The site on this bacterial YgiT-type zinc finger domain-containing protein mixes greasy and charged chemistry. Aromatic and aliphatic side chains from its strands and loops lie beside a helix rich in acidic and polar groups, so a binder had to cover nonpolar surface without burying unpaired charges. All structures and outcomes here came from computer prediction, and none was measured in a lab.

Target: MKCLYCDGQMERKLSTYTINRKGFHLYLEEIPAYVCTRCGEKAYDEDEVESIQNMIKKLEEDISKVRATI

Starting nanobody: QVQLVESGGGSVQAGGSLRLSCAASGNISDFAVMGWFRQGPGKEREGVASIATRSGRTYYTDSVKGRFTISQDNAKNTIYLQMNSLKPEDTAMYFCAGSNLLPVLLPPTRVYGYWGRGTQVTVSS

Modelled complex:
């Protein structure tokens, strides 16, 4: 399987997913990922993308609500 | 929540050109991948073009290869779709979309969690 960034080979392993947004930082340990052996870029299966992205969207929404009321 | 706003749609004769823009309320680098989708009357939404925002690698559906170009301008937090040699079958509502995570394969619609409201493109013969 080839990396979208550099065409390097991808390796399946556990890794830390990190995302930084206005108002929060998310750090998820031991997430299954495909990690490029050449450039280190991480990619995910469709189910993993959907699950993690939905969690992020919900978090963004909830933080916005808390900030609007305070 | 990050908002995506499309612009640049309109009517054009076959053979003409249009450039669509999609502005993000946050940084477009906050998305791992962004893309353009379109939906014609009575049809399902289909992928048109996408860009992996960190690498700049682009992908196109077969029917638009050589005619459409997706690009990004990080300073303006905007992606573009340059549409050349337009055909009546390109008539559709065009949507901008983004995903926080990079999929291993460029994706069906379900991996995109952020969507704009769309801009209409009409190509008359």
């Amino acid at each position: 399987m080839k990396c979208l960034y550099c065409d390097g080979q991808m390796e399946r392993k556990l890794s830390t997913y990190t995302i930084n947004r206005k108002g929060f930082h998310l750090y998820l340990e031991e997430i299954p990922a495909y990690v490029c052996t050449r450039c280190g870029e991480k990619a995910y299966d469709e189910d993993e993308v959907e699950s993690i992205q939905n969690m992020i969207k919900k978090l963004e929404e909830d933080i916005s609500k808390v900030r609007a009321t305070i | 929540q990050v908002q995506l706003v499309e612009s640049g749609g309109g009517s054009v004769q076959a053979g003409g050109s249009l450039r669509l823009s999609c502005a993000a309320s946050g940084n477009i680098s906050d998305f791992a991948v962004m893309g353009w989708f379109r939906q014609g009357p009575g049809k399902e939404r289909e992928g048109v073009a996408s860009i992996a925002t960190r690498s700049g690698r682009t992908y196109y559906t077969d029917s638009v290869k050589g005619r459409f170009t997706i690009s990004q301008d990080n300073a303006k937090n905007t992606i573009y779709l340059q549409m050349n040699s337009l055909k009546p079958e390109d008539t559709a509502m065009y949507f901008c979309a983004g995903s926080n995570l990079l999929p291993v394969l460029l994706p069906p619609t379900r991996v995109y969690g952020y969507w704009g409201r769309g801009t209409q493109v009409t190509v008359s013969s």

Numbering is sequential along each chain and follows no antibody scheme. Each round changed the incumbent, the best design up to that point.

## Round 1: R57E and Y112F

The short version for R57E with Y112F: much worse predicted binding. In CDR2, R57 had rested on target L4 and hydrogen-bonded to its backbone, while Y112 in CDR3 only grazed target Q53. The variant could not be placed reliably. Glutamate cannot donate that bond and might be repelled by nearby target D7, though Y112F may have contributed.

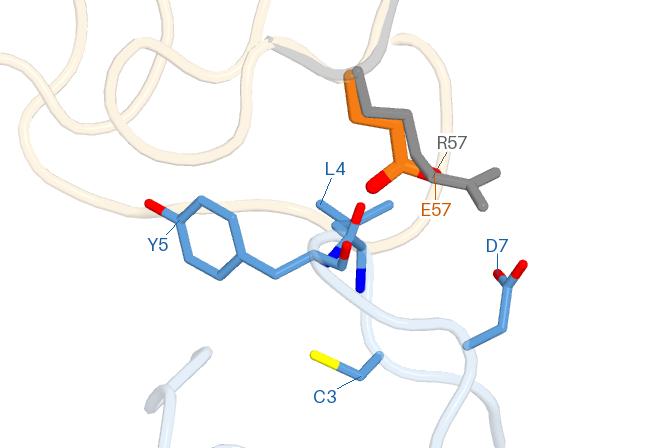
R57E, overlaid on the earlier pose near target C3, L4, Y5 and D7, with the old side chain gray, the new one orange and the target blue. Dashes in these pictures mark polar contacts in a single prediction; some don't hold up in repeat predictions, and the text doesn't count them.

## Round 2: A52V and N100V

The binder was changed by A52V and N100V. What followed was a predicted enhancement, and both were kept. Position 52 in CDR2 still lay against target Y5. In CDR3, V100 held on to target I19 and Q53, lost I56, and added a backbone hydrogen bond to Y17. Valine plausibly suited both partly nonpolar spots, but neither change was tested alone.

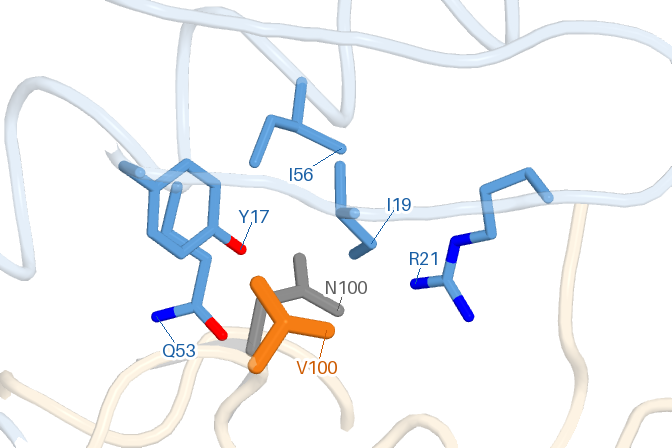
N100V with target Y17, I19, R21, Q53 and I56.

## Round 3: A32K and L105Y

Given A32K and L105Y, the binder was predicted to bind better, and both were carried forward. Neither original residue had steady contact. K32 in CDR1 now brushed target E41, and Y105 in CDR3 brushed target L4. Charge attraction may have helped, but such faint contacts explained little.

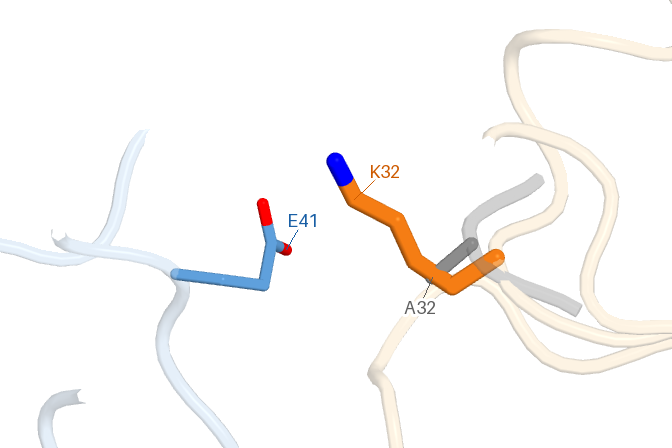
A32K with target E41.

## Round 4: L101W and P103I

The short version for L101W with P103I: binding was predicted to be far weaker. In CDR3, L101 had nestled among target Y17, Y44, V49, I52 and Q53, with P103 only skimming the surface. No dependable pose emerged. Tryptophan may have overfilled the pocket, or losing proline may have loosened the loop.

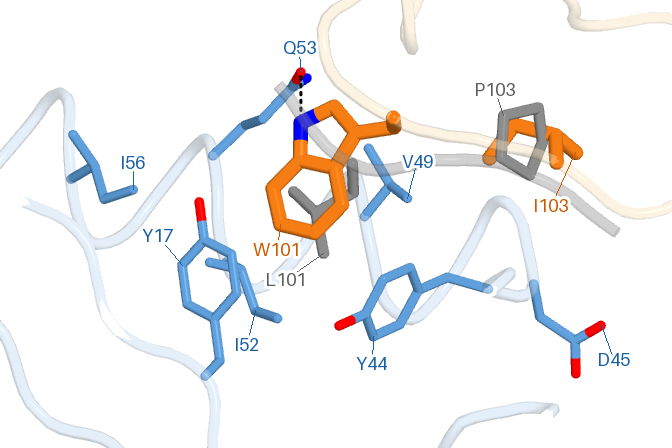
L101W and P103I with target Y17, Y44, V49, I52 and Q53.

## Round 5: P107L

P107L enhanced predicted binding and joined the incumbent. Neither residue at this CDR3 position held steady contact, but binder R54 now packed against target E41, and binder R110 against target D47. The effect was presumably indirect, perhaps through loop shape.

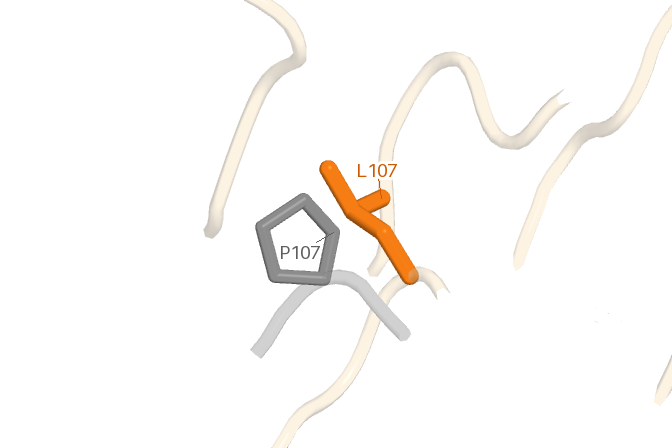
P107L, with no target residue close enough to draw.

## Round 6: R57W and S99D

With R57W and S99D, the binder was expected to bind much worse. W57 leaned on target Y5, giving up arginine's hold on L4 and its salt bridge to D7. In CDR3, D99 touched target Q53 without serine's hydrogen bond, and binder V100 lost Q53 too. Lost polar pairing at either position could have been responsible.

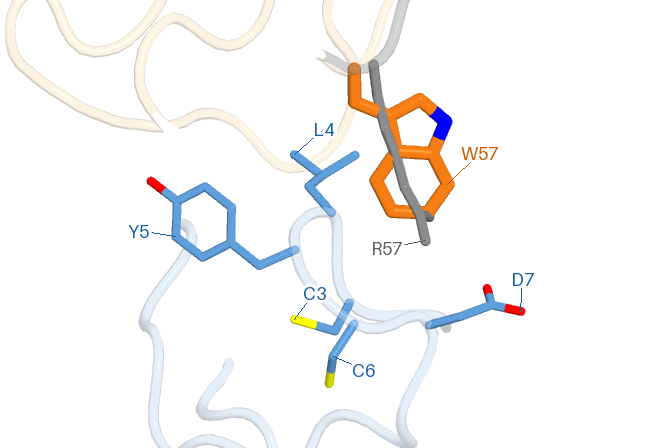
R57W with target C3, L4, Y5, C6 and D7.

## Round 7: L101N

The short version for L101N: a large predicted loss. Asparagine hydrogen-bonded to target Y17 and still touched V49, but let go of Y44, I52 and Q53. The new bond apparently could not make up for leaving a greasy pocket underfilled.

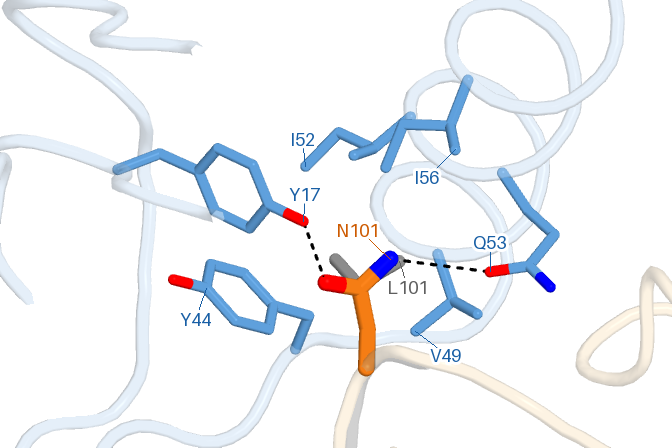
L101N with target Y17, Y44, V49, I52, Q53 and I56.

## Round 8: D30G and S99I

The binder received D30G and S99I, and modelled binding was impaired. Glycine removed CDR1 residue 30's light touch on target R21. Isoleucine traded serine's hydrogen bond to target Q53 for glancing contact with V49 and Q53. As in round 6, that bond may have mattered, but it was not isolated.

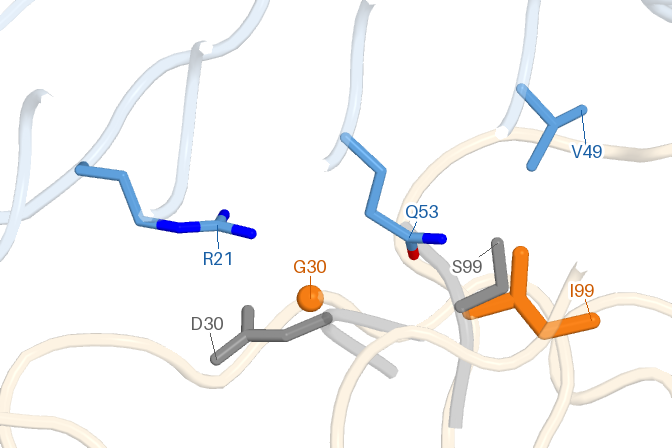
S99I and D30G with target R21, V49 and Q53.

## Round 9: R54Q and L102G

Given R54Q and L102G, the binder was predicted to bind worse. In CDR2, Q54 lost arginine's packing on target Y5 and its salt bridge to E41. In CDR3, G102 kept the backbone pairing with target Y44 but had no side chain to cover L4, Y5 and A43. Either loss could account for the result.

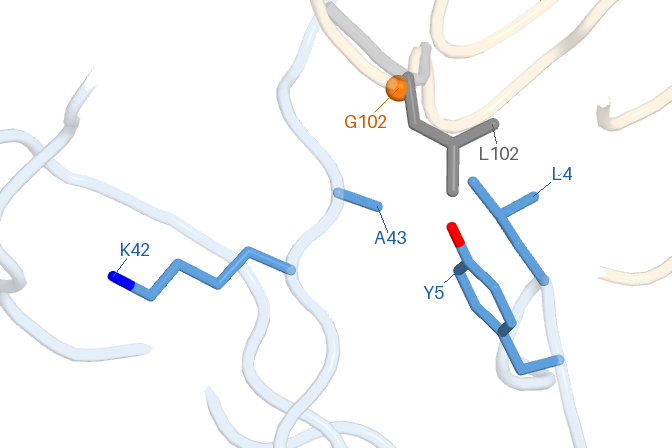
L102G with target L4, Y5, K42 and A43.

## Round 10: R54N and Y114R

The short version for R54N with Y114R: much poorer computed binding. Binder N54 reached target Y5 but not E41. At the end of CDR3, Y114 had lain across target Q53 and K57 and hydrogen-bonded to E60; arginine offered only a salt bridge to E60. That bridge did not appear to offset the combined losses.

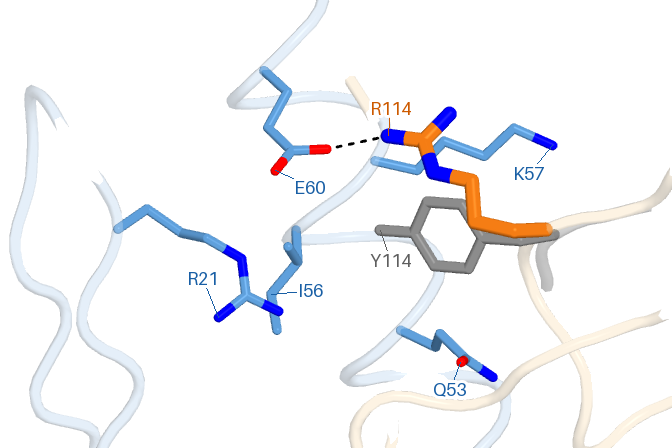
Y114R with target R21, Q53, I56, K57 and E60.

## Round 11: L101D and Y114L

L101D and Y114L together brought a severe predicted impairment. Like asparagine, D101 bonded to target Y17 and withdrew from Y44, I52 and Q53, and burying its charge was probably costly. L114 made no lasting contact. A new salt bridge from binder K32 to target E41 did not rescue the design.

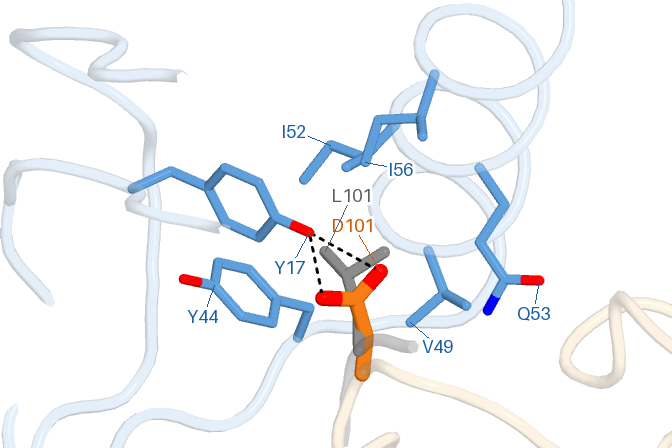
L101D with target Y17, Y44, V49, I52, Q53 and I56.

## Round 12: T53I

With T53I, the binder was expected to bind about the same, so the incumbent stayed. Neither threonine nor isoleucine at this CDR2 position engaged the target steadily.

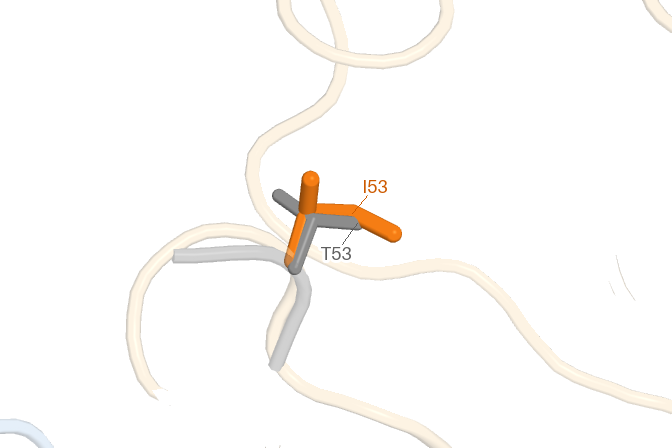
T53I, with no target residue within drawing range.

## Round 13: T109S

The short version for T109S: little or no predicted change, and it was not kept. This CDR3 position lacked steady contact before and after. Neighboring R110 stopped packing against target D47, with no evident cost.

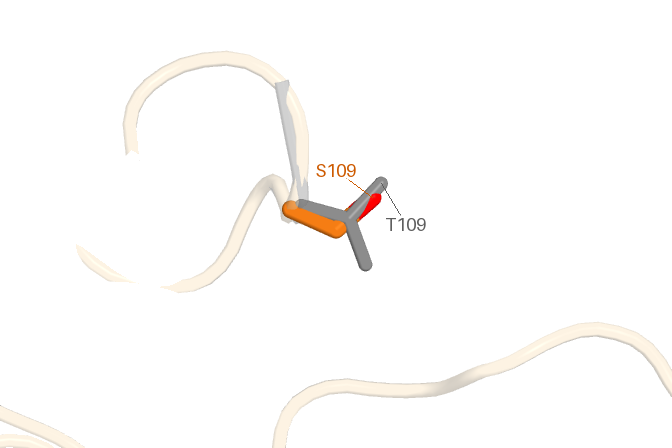
T109S, with no target residue near enough to show.

## Round 14: V33A and T53I

The binder was changed by V33A and T53I. Predicted binding improved, and both were adopted. Neither position held the target, though binder R110 shifted its packing from target D47 to E50. Since T53I alone had been neutral, V33A in CDR1 probably mattered, by itself or in combination. The contacts did not show why.

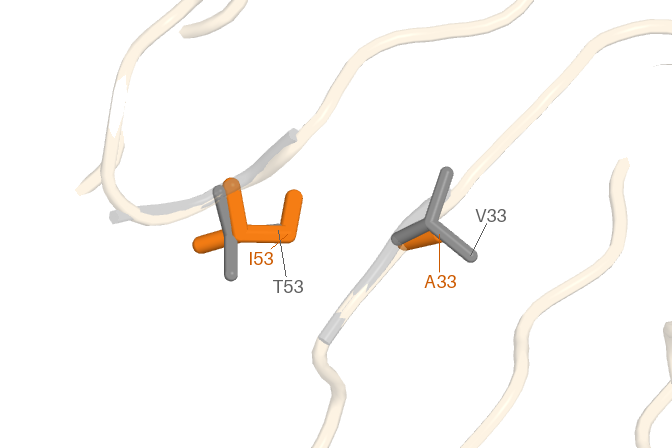
V33A and T53I, with no target residue close enough to draw.

## Round 15: G113Y

Given G113Y, the binder was predicted to bind worse. This CDR3 glycine had made a backbone hydrogen bond to target K57. Tyrosine lost it, while packing against target Q53, N54 and K57 and bonding to N54. Binder Y114 also lost Q53, suggesting that the added bulk displaced a useful neighbor.

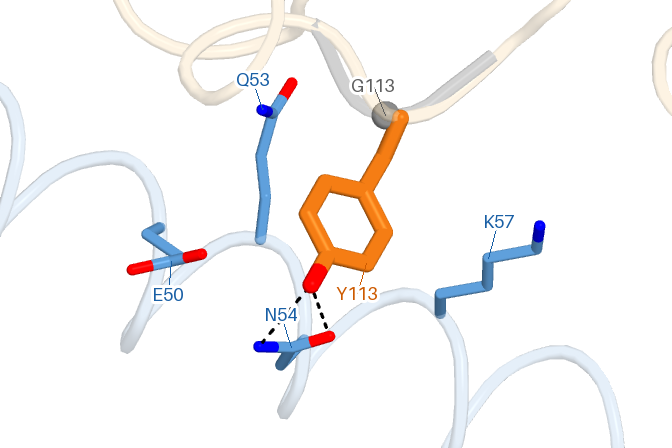
G113Y with target E50, Q53, N54 and K57.

## Round 16: D30S and L102F

The short version for D30S with L102F: far worse modelled binding. D30 had by now been touching target I19 and forming a salt bridge with R21; serine only grazed R21. F102 kept leucine's contacts and extended to target E41 and K42, while binder R54 stopped packing against E41. Lost charge pairing, crowding by the ring, or both could explain the drop.

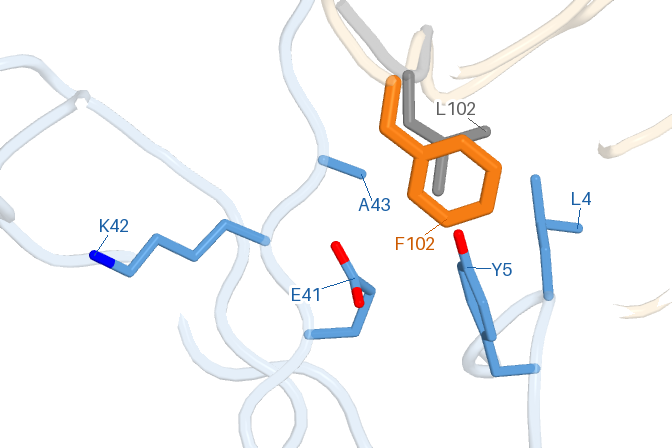
L102F with target L4, Y5, E41, K42 and A43.

## Round 17: Y114N

Y114N impaired predicted binding. Asparagine retained none of tyrosine's contacts with target Q53, K57 and E60, and binder G113 lost its backbone bond to K57. Together with the arginine and leucine variants, this suggested that the position needed both a ring and a polar tip.

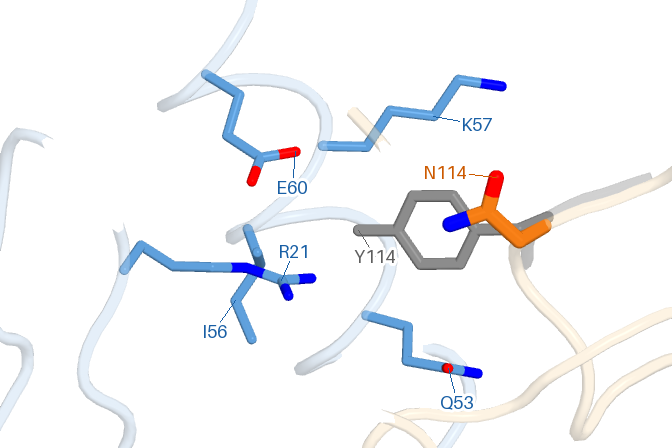
Y114N with target R21, Q53, I56, K57 and E60.

## What the target wanted

The best design came from round 14 and carried A32K, V33A, A52V, T53I, N100V, L105Y and P107L. Its modelled interface was confident, and it was predicted to bind far better than the starting nanobody.

Final nanobody: QVQLVESGGGSVQAGGSLRLSCAASGNISDFKAMGWFRQGPGKEREGVASIVIRSGRTYYTDSVKGRFTISQDNAKNTIYLQMNSLKPEDTAMYFCAGSVLLPVYLLPTRVYGYWGRGTQVTVSS

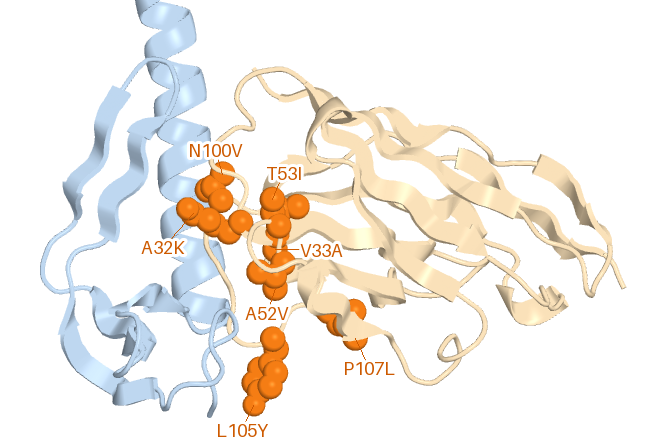
The final complex, with the target pale blue, the binder pale orange and side chains that differ from the start as orange spheres.

The predictions favored a nonpolar CDR3 core. Binder L101 filled the pocket lined by target Y17, Y44, V49 and I52, with V100 against target I19, while binder L102 and V104 paired with the backbone of target Y44. Medium-sized aliphatic side chains suited this stretch. Along the target helix, the favored arrangement was a small hydrogen-bonding S99 at target Q53, glycine at 113, and Y114 spanning target Q53, K57 and E60.

Around that core, the models favored complementary charges: binder D30 with target R21, R54 with E41, R57 with D7, and R110 with D47 and E50. Support here was less direct, because the first three were only changed alongside other positions and R110 never was.

The clearest things to avoid were a polar residue at 101, bulk at 113 and loss of the tyrosine at 114. Designs with tryptophan at 101, or glycine or phenylalanine at 102, also fared poorly, though always with a second change. Predicted gains came from modest nonpolar swaps and from positions at or beyond the edge of the interface, with the main anchors left intact.